Side-chain swaps in a minibinder against a putative pre-16S rRNA nuclease

The target is a putative pre-16S rRNA nuclease from Bacillota, or possibly one domain of it.

Target sequence: MQRKMGIDYGDKRIGIALTDALCIISSPYEVYQNKGIDDAISHIASLVKEYNVCEIAMGLPVNMDGTEGERAILHREIGEKIAIQTGVKVFYIDERLTSAEAEEILISSGVRREKRKELIDKISAQIILQTHIESKRGL

Starting binder, 65 residues: QLSEEEKKELRKKYDEYAKELKEKNPEAYESAKKTREEMEKRGMFEYKSEYGLKFYIKAFKRALQ

Co-folded model of the target and the binder:
Amino acid sequence: MQRKMGIDYGDKRIGIALTDALCIISSPYEVYQNKGIDDAISHIASLVKEYNVCEIAMGLPVNMDGTEGERAILHREIGEKIAIQTGVKVFYIDERLTSAEAEEILISSGVRREKRKELIDKISAQIILQTHIESKRGL
Amino acid sequence: QLSEEEKKELRKKYDEYAKELKEKNPEAYESAKKTREEMEKRGMFEYKSEYGLKFYIKAFKRALQ
């Protein structure tokens, strides 16, 4: 029984999501305070081991024109370090699509604008991970 | 904001999909339920929230395909 993990890496906070053991649904797990890259990778590695994670979906902040700027390159470097540390494959998920989906879900659910900004931090990793597992289920 | 009638309809739809998944694939249903309960205990998620039910409805629909 192996779970999948989603990561929304931010300068101040890191969103972490986990699936159930059969990868039916993603759920928010934690919003971790970012104390630096080495600490973040160590924390993620401990969770990968604790929850028997078999793969990771990491958000990739692509520029609106589809190019990868310095932030996207940094996220790939962090993801590669996570892959080396954990032995788990990291997949990169275009955040332009997940950001739009997150907003649409919250609006269609009737969530007020003030609440949407608050909830996005909590659910961004969940949306990244759900997008990843749903693309894989297209088989 | 969703009205009370809209929330009730969303919950009914969730119950219908949950019942169908439980019948057709009980292992998938129990796996999702167990993780939902774990994350609720951690205070990270309330599945009956305005967005949680929609999220589960989408996931259950895909699991039934």
């Amino acid at each position: 029984m192996q779970r999948k993990m989603g990561i929304d890496y931010g300068d101040k906070r890191i969103g972490i999501a986990l699936t159930d053991a059969l990868c039916i649904i993603s759920s928010p797990y934690e919003v971790y305070q970012n104390k630096g890259i080495d600490d973040a990778i160590s924390h993620i590695a401990s969770l990968v081991k604790e929850y028997n994670v078999c793969e990771i979906a990491m958000g990739l902040p692509v520029n609106m024109d589809g190019t990868e700027g310095e932030r996207a390159i940094l996220h790939r470097e962090i993801g590669e370090k996570i892959a080396i540390q954990t032995g788990v494959k990291v997949f990169y998920i275009d955040e332009r699509l997940t950001s739009a989906e997150a907003e649409e879900i919250l609006i269609s659910s009737g969530v007020r604008r003030e609440k949407r900004k608050e909830l996005i931090d909590k659910i961004s990793a969940q949306i990244i991970l759900q997008t990843h597992i749903e693309s894989k289920r297209g088989l | 904001q969703l009205s009370e009638e809209e929330k009730k309809e969303l919950r009914k739809k969730y119950d219908e999909y949950a019942k169908e998944l439980k019948e057709k694939n009980p292992e998938a249903y129990e796996s999702a339920k167990k993780t939902r309960e774990e994350m609720e205990k951690r205070g990270m998620f309330e599945y009956k929230s305005e967005y949680g039910l929609k999220f589960y409805i989408k996931a259950f629909k895909r699991a039934l395909q």

The site spans the target's loop and strand segments from Leu18 to Val31, nearby Arg3, and a largely helical surface between Glu101 and Glu134. Every verdict on binding comes from a prediction of the interface, and the structures too are computed rather than measured. Each candidate is built on and compared with the current lead, initially the starting binder. Below, residues belong to the binder unless assigned to the target.

1. The pair p.Ala32Arg and p.Phe55Val is strongly disfavored by the calculation. In the lead, Ala32 in helix 2 touches target Ile24, and Phe55 in helix 3 lies against target Ile25, Gln126, Ile127 and Gln130. The candidate has no reliable placement. Either charge beside a hydrophobic patch or loss of the ring could be responsible.

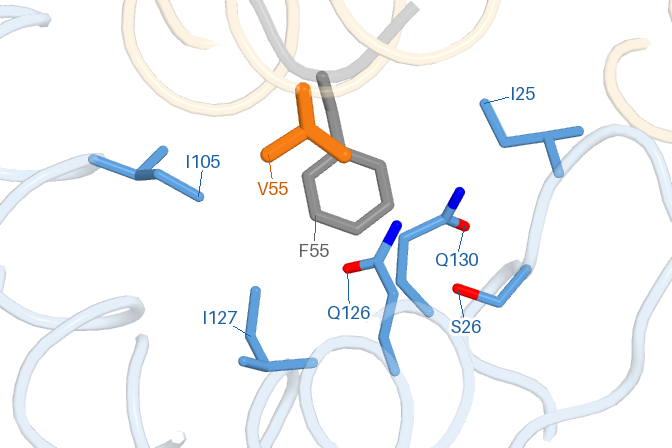
The p.Phe55Val swap overlaid on the lead's pose, with the old side chain gray, the new one orange, and target residues including Ile25, Gln126 and Ile127 blue. These views use one predicted model apiece and draw its polar contacts as dashes; a bond that most other predictions lack is treated as absent in the text.

2. The calculation is indifferent to p.Phe45Leu with p.Lys54Arg, so the lead stands. Leucine preserves the contact between loop position 45 and target Pro28. In helix 3, Lys54 hydrogen-bonds to the backbone of target Ser108, whereas arginine only grazes target Ser108 and Ser109, suggesting that this bond is dispensable.

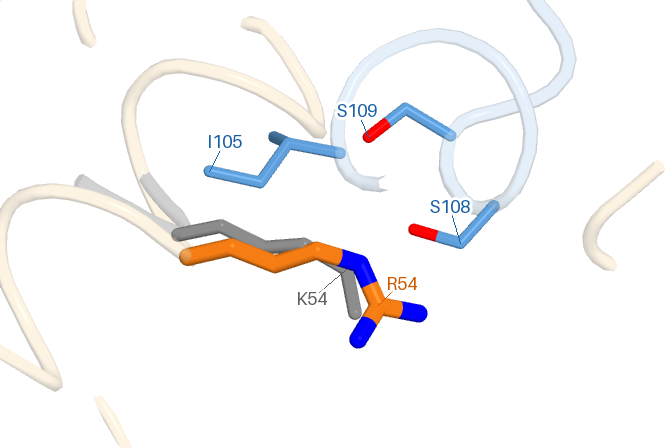
The p.Lys54Arg swap beside target Ile105, Ser108 and Ser109.

3. On its own, p.Lys54Asn is favored and gives a new lead. Asparagine exchanges the backbone bond for hydrogen bonds to target Ser108 and Ser109 themselves. A short, neutral amide plausibly suits these small hydroxyl groups better than a long, flexible cation.

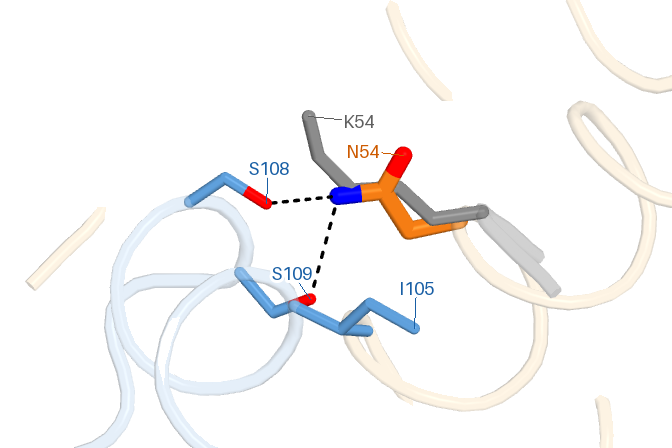
The p.Lys54Asn swap beside target Ile105, Ser108 and Ser109.

4. Combining p.Ser31Val and p.Tyr51His is heavily disfavored. Ser31, in helix 2, hydrogen-bonds to target Asp20 and the backbone of target Ala21 and Leu22. Tyr51, in helix 3, rests on target Ile105, Leu106 and Ile123 and bonds to target Gln126. Valine lacks the hydroxyl and histidine offers less hydrophobic surface, so either may explain why no dependable complex emerges.

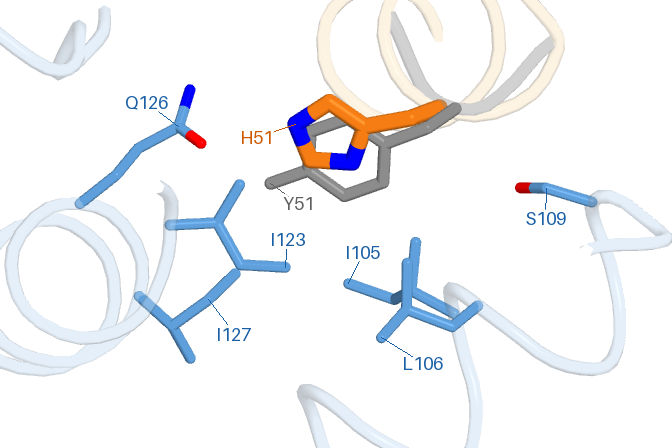
The p.Tyr51His swap superimposed on the lead's pose, near target Leu106, Ile123 and Gln126.

5. The calculation also strongly disfavors p.Ser31Tyr alone. The binder's position becomes uncertain, which marks residue 31 as sensitive in its own right. Tyrosine has a hydroxyl, but its bulky ring probably prevents it from reproducing serine's close bonds to the target loop.

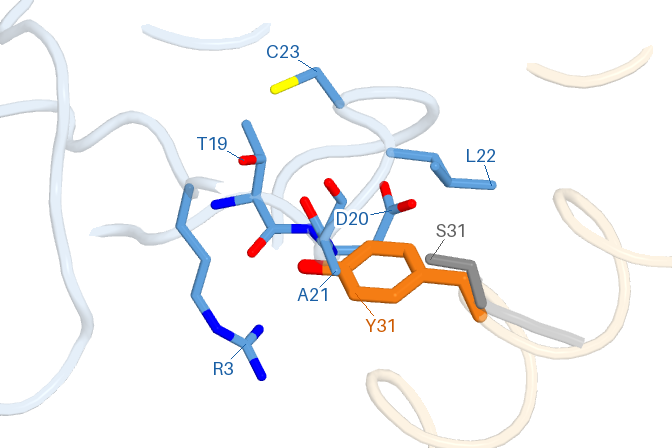
The p.Ser31Tyr swap overlaid on the lead's pose, near target Asp20, Ala21 and Leu22.

6. A candidate carrying p.Ser31Asp, p.Glu38Tyr, p.Arg42Met and p.Phe55Leu is disfavored. Asp31 gains a salt bridge to target Arg3 but sits near the like charge of target Asp20. Further along helix 2, Tyr38 gives up glutamate's salt bridge to target Arg3, and Met42 loses arginine's hydrogen bonds to target Tyr29. Leu55 meets target Pro28 and Gln126 as the binder shifts. The cost cannot be assigned to one swap.

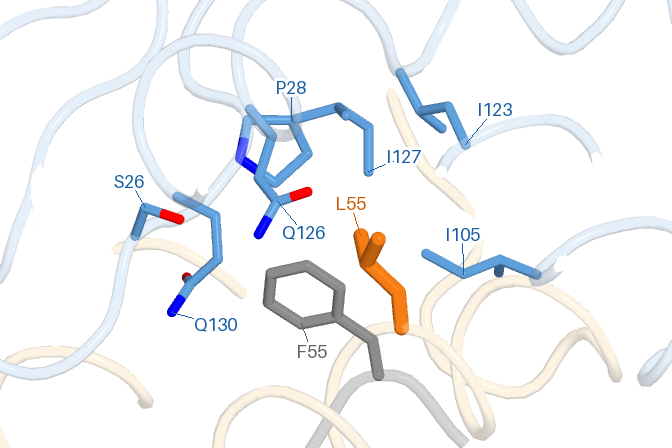
The p.Phe55Leu swap among target Pro28, Gln126, Ile127 and Gln130.

7. The single swap p.Tyr56Phe is sharply disfavored by the calculation. Either ring at this helix 3 position contacts target Ile25. Elsewhere, Ser31 loses its bonds to the target backbone and Thr35 its bond to target Arg3. Those losses may matter, but the local contacts do not explain how removing a hydroxyl brings them about.

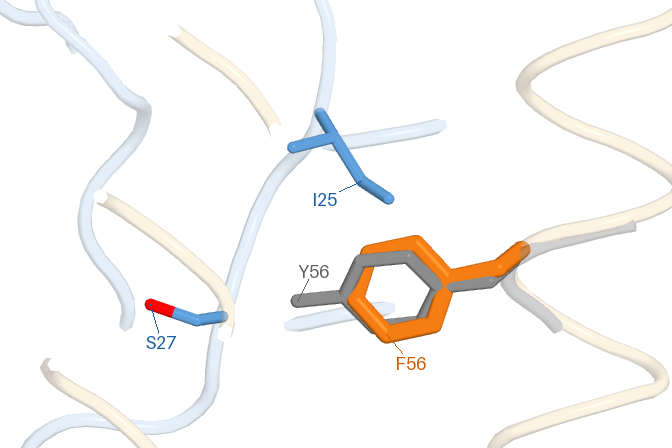
The p.Tyr56Phe swap next to target Ile25 and Ser27.

8. Together, p.Asn25Met, p.Arg36Gln, p.Tyr56Phe and p.Arg62Asn are favored, and all four enter the current lead. Loop residue 25 has no lasting target contact before or after, while Gln36 in helix 2 now brushes target Ile25. In helix 3, Asn62 still touches target Glu134 but trades a salt bridge there for a hydrogen bond to target Arg137, and Phe60 gains contact with target Ile25. Since Phe56 alone is costly, its effect apparently depends on its companions.

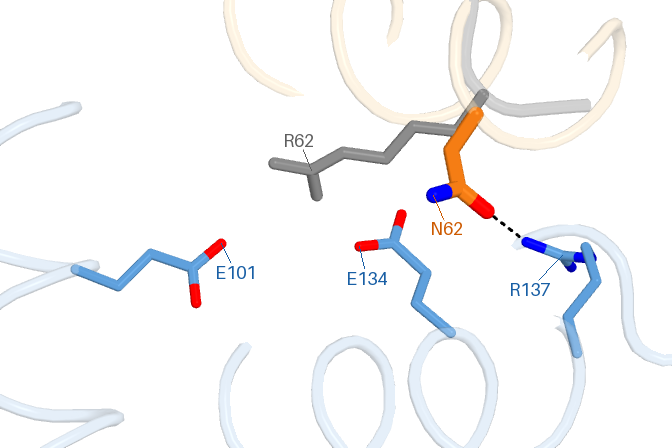
The p.Arg62Asn swap with target Glu101, Glu134 and Arg137.

9. The calculation heavily disfavors p.Phe55Tyr with p.Ala59Met. Both original helix 3 residues touch target Ile25, and the candidate cannot be placed with confidence. Enlarging two side chains a turn apart may crowd this patch.

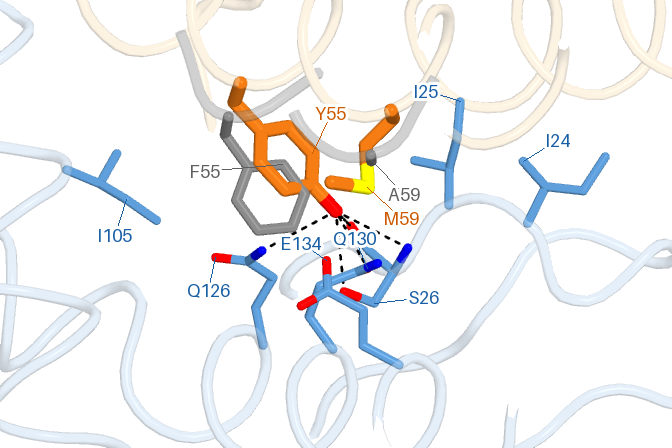
The p.Phe55Tyr and p.Ala59Met swaps near target Ile24, Ile25, Gln126 and Gln130.

10. With p.Leu2Gln and p.Ala63Glu, the candidate is strongly disfavored. Leu2, in the N-terminal loop, covers target Ser109 and Gly110, while Ala63 in helix 3 just reaches target Ile24 and Arg137. Added polarity at either end could be harmful, but there is no trustworthy model of the complex to show how.

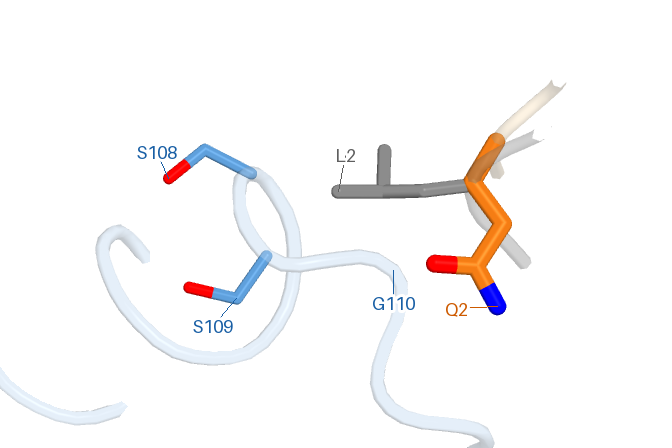
The p.Leu2Gln swap laid onto the lead's pose, beside target Ser108, Ser109 and Gly110.

11. Pairing p.Arg42Gly with p.Asn62Trp is disfavored by a wide margin. Glycine removes arginine's packing and hydrogen bonds at target Tyr29 and may loosen helix 2. Trp62 bonds to the backbone of target Glu134 instead of to target Arg137. The links from Thr35 to target Arg3 and Phe60 to target Ile25 also disappear.

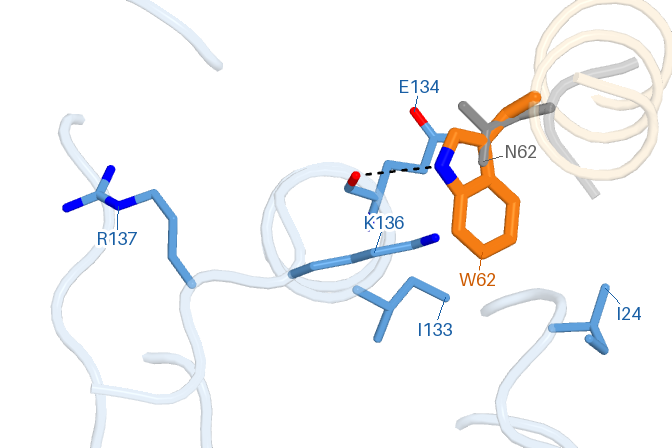
The p.Asn62Trp swap near target Ile24, Glu134 and Arg137.

12. The set p.Met39Glu, p.Arg42Ile, p.Tyr51Arg and p.Asn54Glu is strongly disfavored by the calculation. In the lead, Met39 in helix 2 joins Arg42 at target Tyr29, Tyr51 covers hydrophobic helical residues, and Asn54 bonds to target Ser109. No credible arrangement is found, perhaps because three new charges face uncharged partners while the bonds of Arg42 are removed.

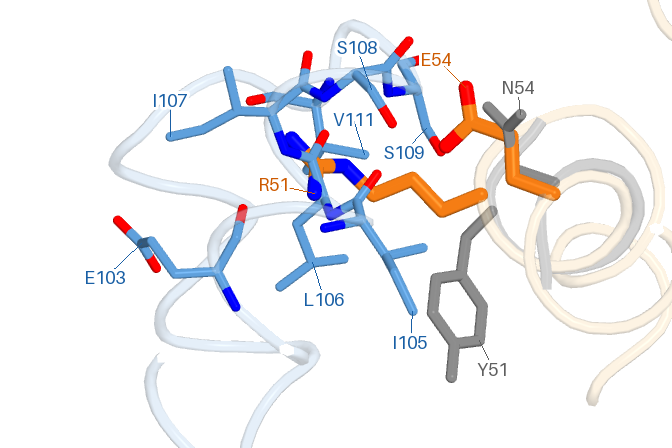
The p.Tyr51Arg and p.Asn54Glu swaps overlaid on the lead's pose, near target Ile105, Leu106 and Ser109.

13. The calculation disfavors p.Met39Trp. Tryptophan keeps methionine's contacts with target Ser27 and Tyr29 and adds target Leu18 and Thr19. However, Glu38 loses its salt bridge to target Arg3 and Phe60 leaves target Ile25, so the bulk seems to disturb more than it contributes.

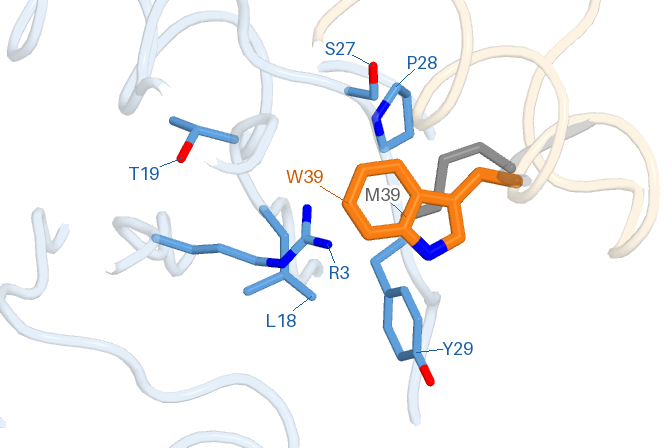
The p.Met39Trp swap among target Arg3, Leu18, Thr19, Ser27 and Tyr29.

14. The swaps p.Ala28Gln and p.Phe55Tyr leave the assessment essentially unchanged and are not retained. Gln28, in helix 2, adds target Leu22 to the existing contact with target Ile24. Tyr55 leaves target Ile25, keeps its helical contacts and hydrogen-bonds to target Ser26 and Gln130. This tolerance suggests that Met59, alone or with Tyr55, is the difficulty in candidate 9.

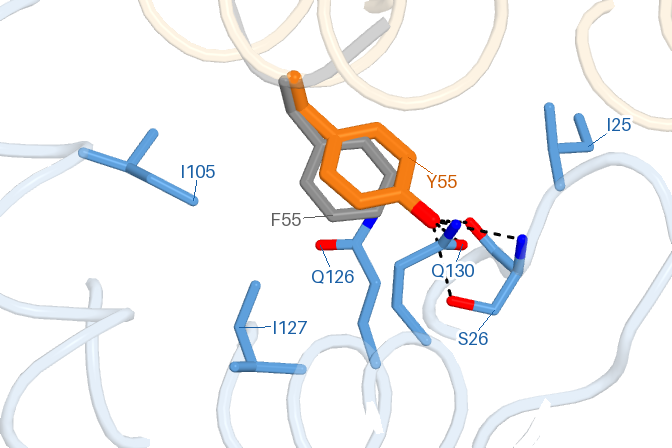
The p.Phe55Tyr swap with target Ser26, Gln126, Ile127 and Gln130.

15. Introducing p.Ala32Trp and p.Glu50Asn is favored by the calculation, and both are carried forward. Trp32 touches target Ile25, as alanine does in the preceding lead, while Asn50 in helix 3 largely withdraws from target Ser109. Phe45 spreads onto target Tyr29, Glu30 and Val31 as Met44 releases target Pro28 and Tyr29. This loop repacking may underlie the gain, though the swaps are not separated here.

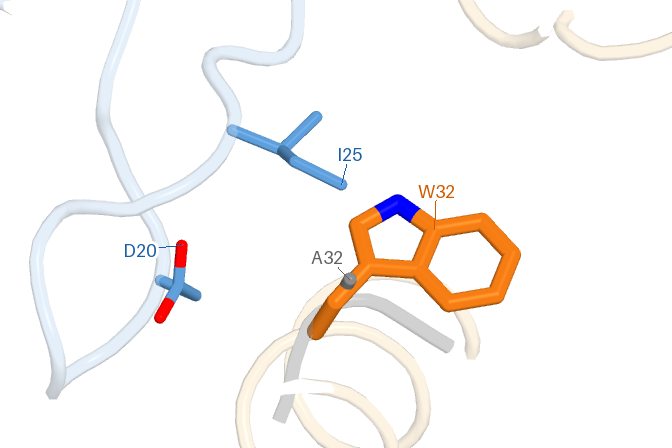
The p.Ala32Trp swap beside target Asp20 and Ile25.

16. By itself, p.Trp32Met is strongly disfavored. Methionine reaches target Ile24 as well as Ile25, and some contacts return elsewhere, but Phe45 loses target Tyr29, Glu30 and Val31. Because that packing comes and goes with Trp32, the large ring may support it indirectly.

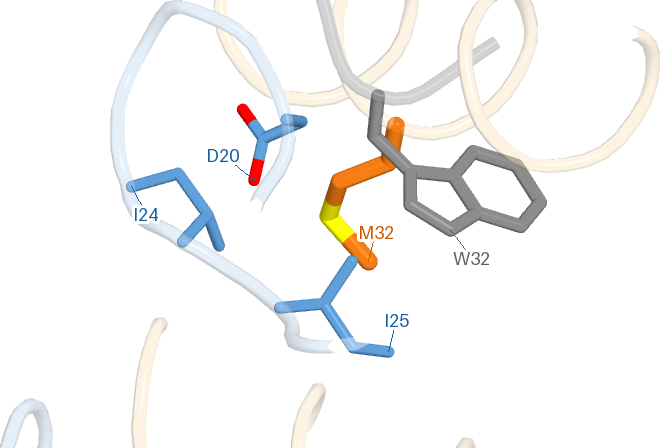
The p.Trp32Met swap beside target Asp20, Ile24 and Ile25.

Candidate 15 is the best design overall, strongly favored over the start and with a confidently predicted interface. It carries p.Asn25Met, p.Ala32Trp, p.Arg36Gln, p.Glu50Asn, p.Lys54Asn, p.Tyr56Phe and p.Arg62Asn.

Final sequence: QLSEEEKKELRKKYDEYAKELKEKMPEAYESWKKTQEEMEKRGMFEYKSNYGLNFFIKAFKNALQ

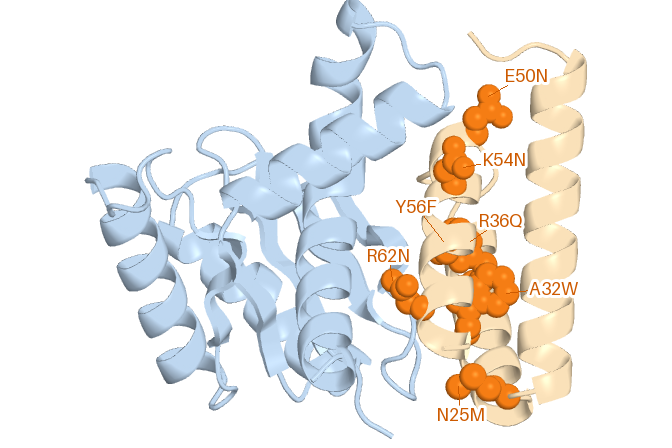
The whole final complex, with the target pale blue, the binder pale orange, and side chains that differ from the start as orange spheres.

The predictions favor a hydrophobic cluster around target Ile25, supplied by Trp32, Phe56, Ala59 and Phe60. Tryptophan is much preferred to methionine at 32, whereas Phe56 is accepted only alongside other swaps. Aromatic residues at 51 and 55 cover the target's helical surface, and Phe45 covers its strand from Pro28 to Val31.

Around this packing, the predictions favor well-matched polar groups: a small serine at 31 for the target's Asp20 loop and a short amide at 54 for target Ser109. The best design also keeps Glu38 against target Arg3, Arg42 against target Tyr29 and Leu2 against target Gly110, although these are tested only in combinations. Large aromatics at 31 and 39 are best avoided. Less certainly, so are a smaller side chain at 55, added bulk at 59, and new charges facing hydrophobic parts of the target.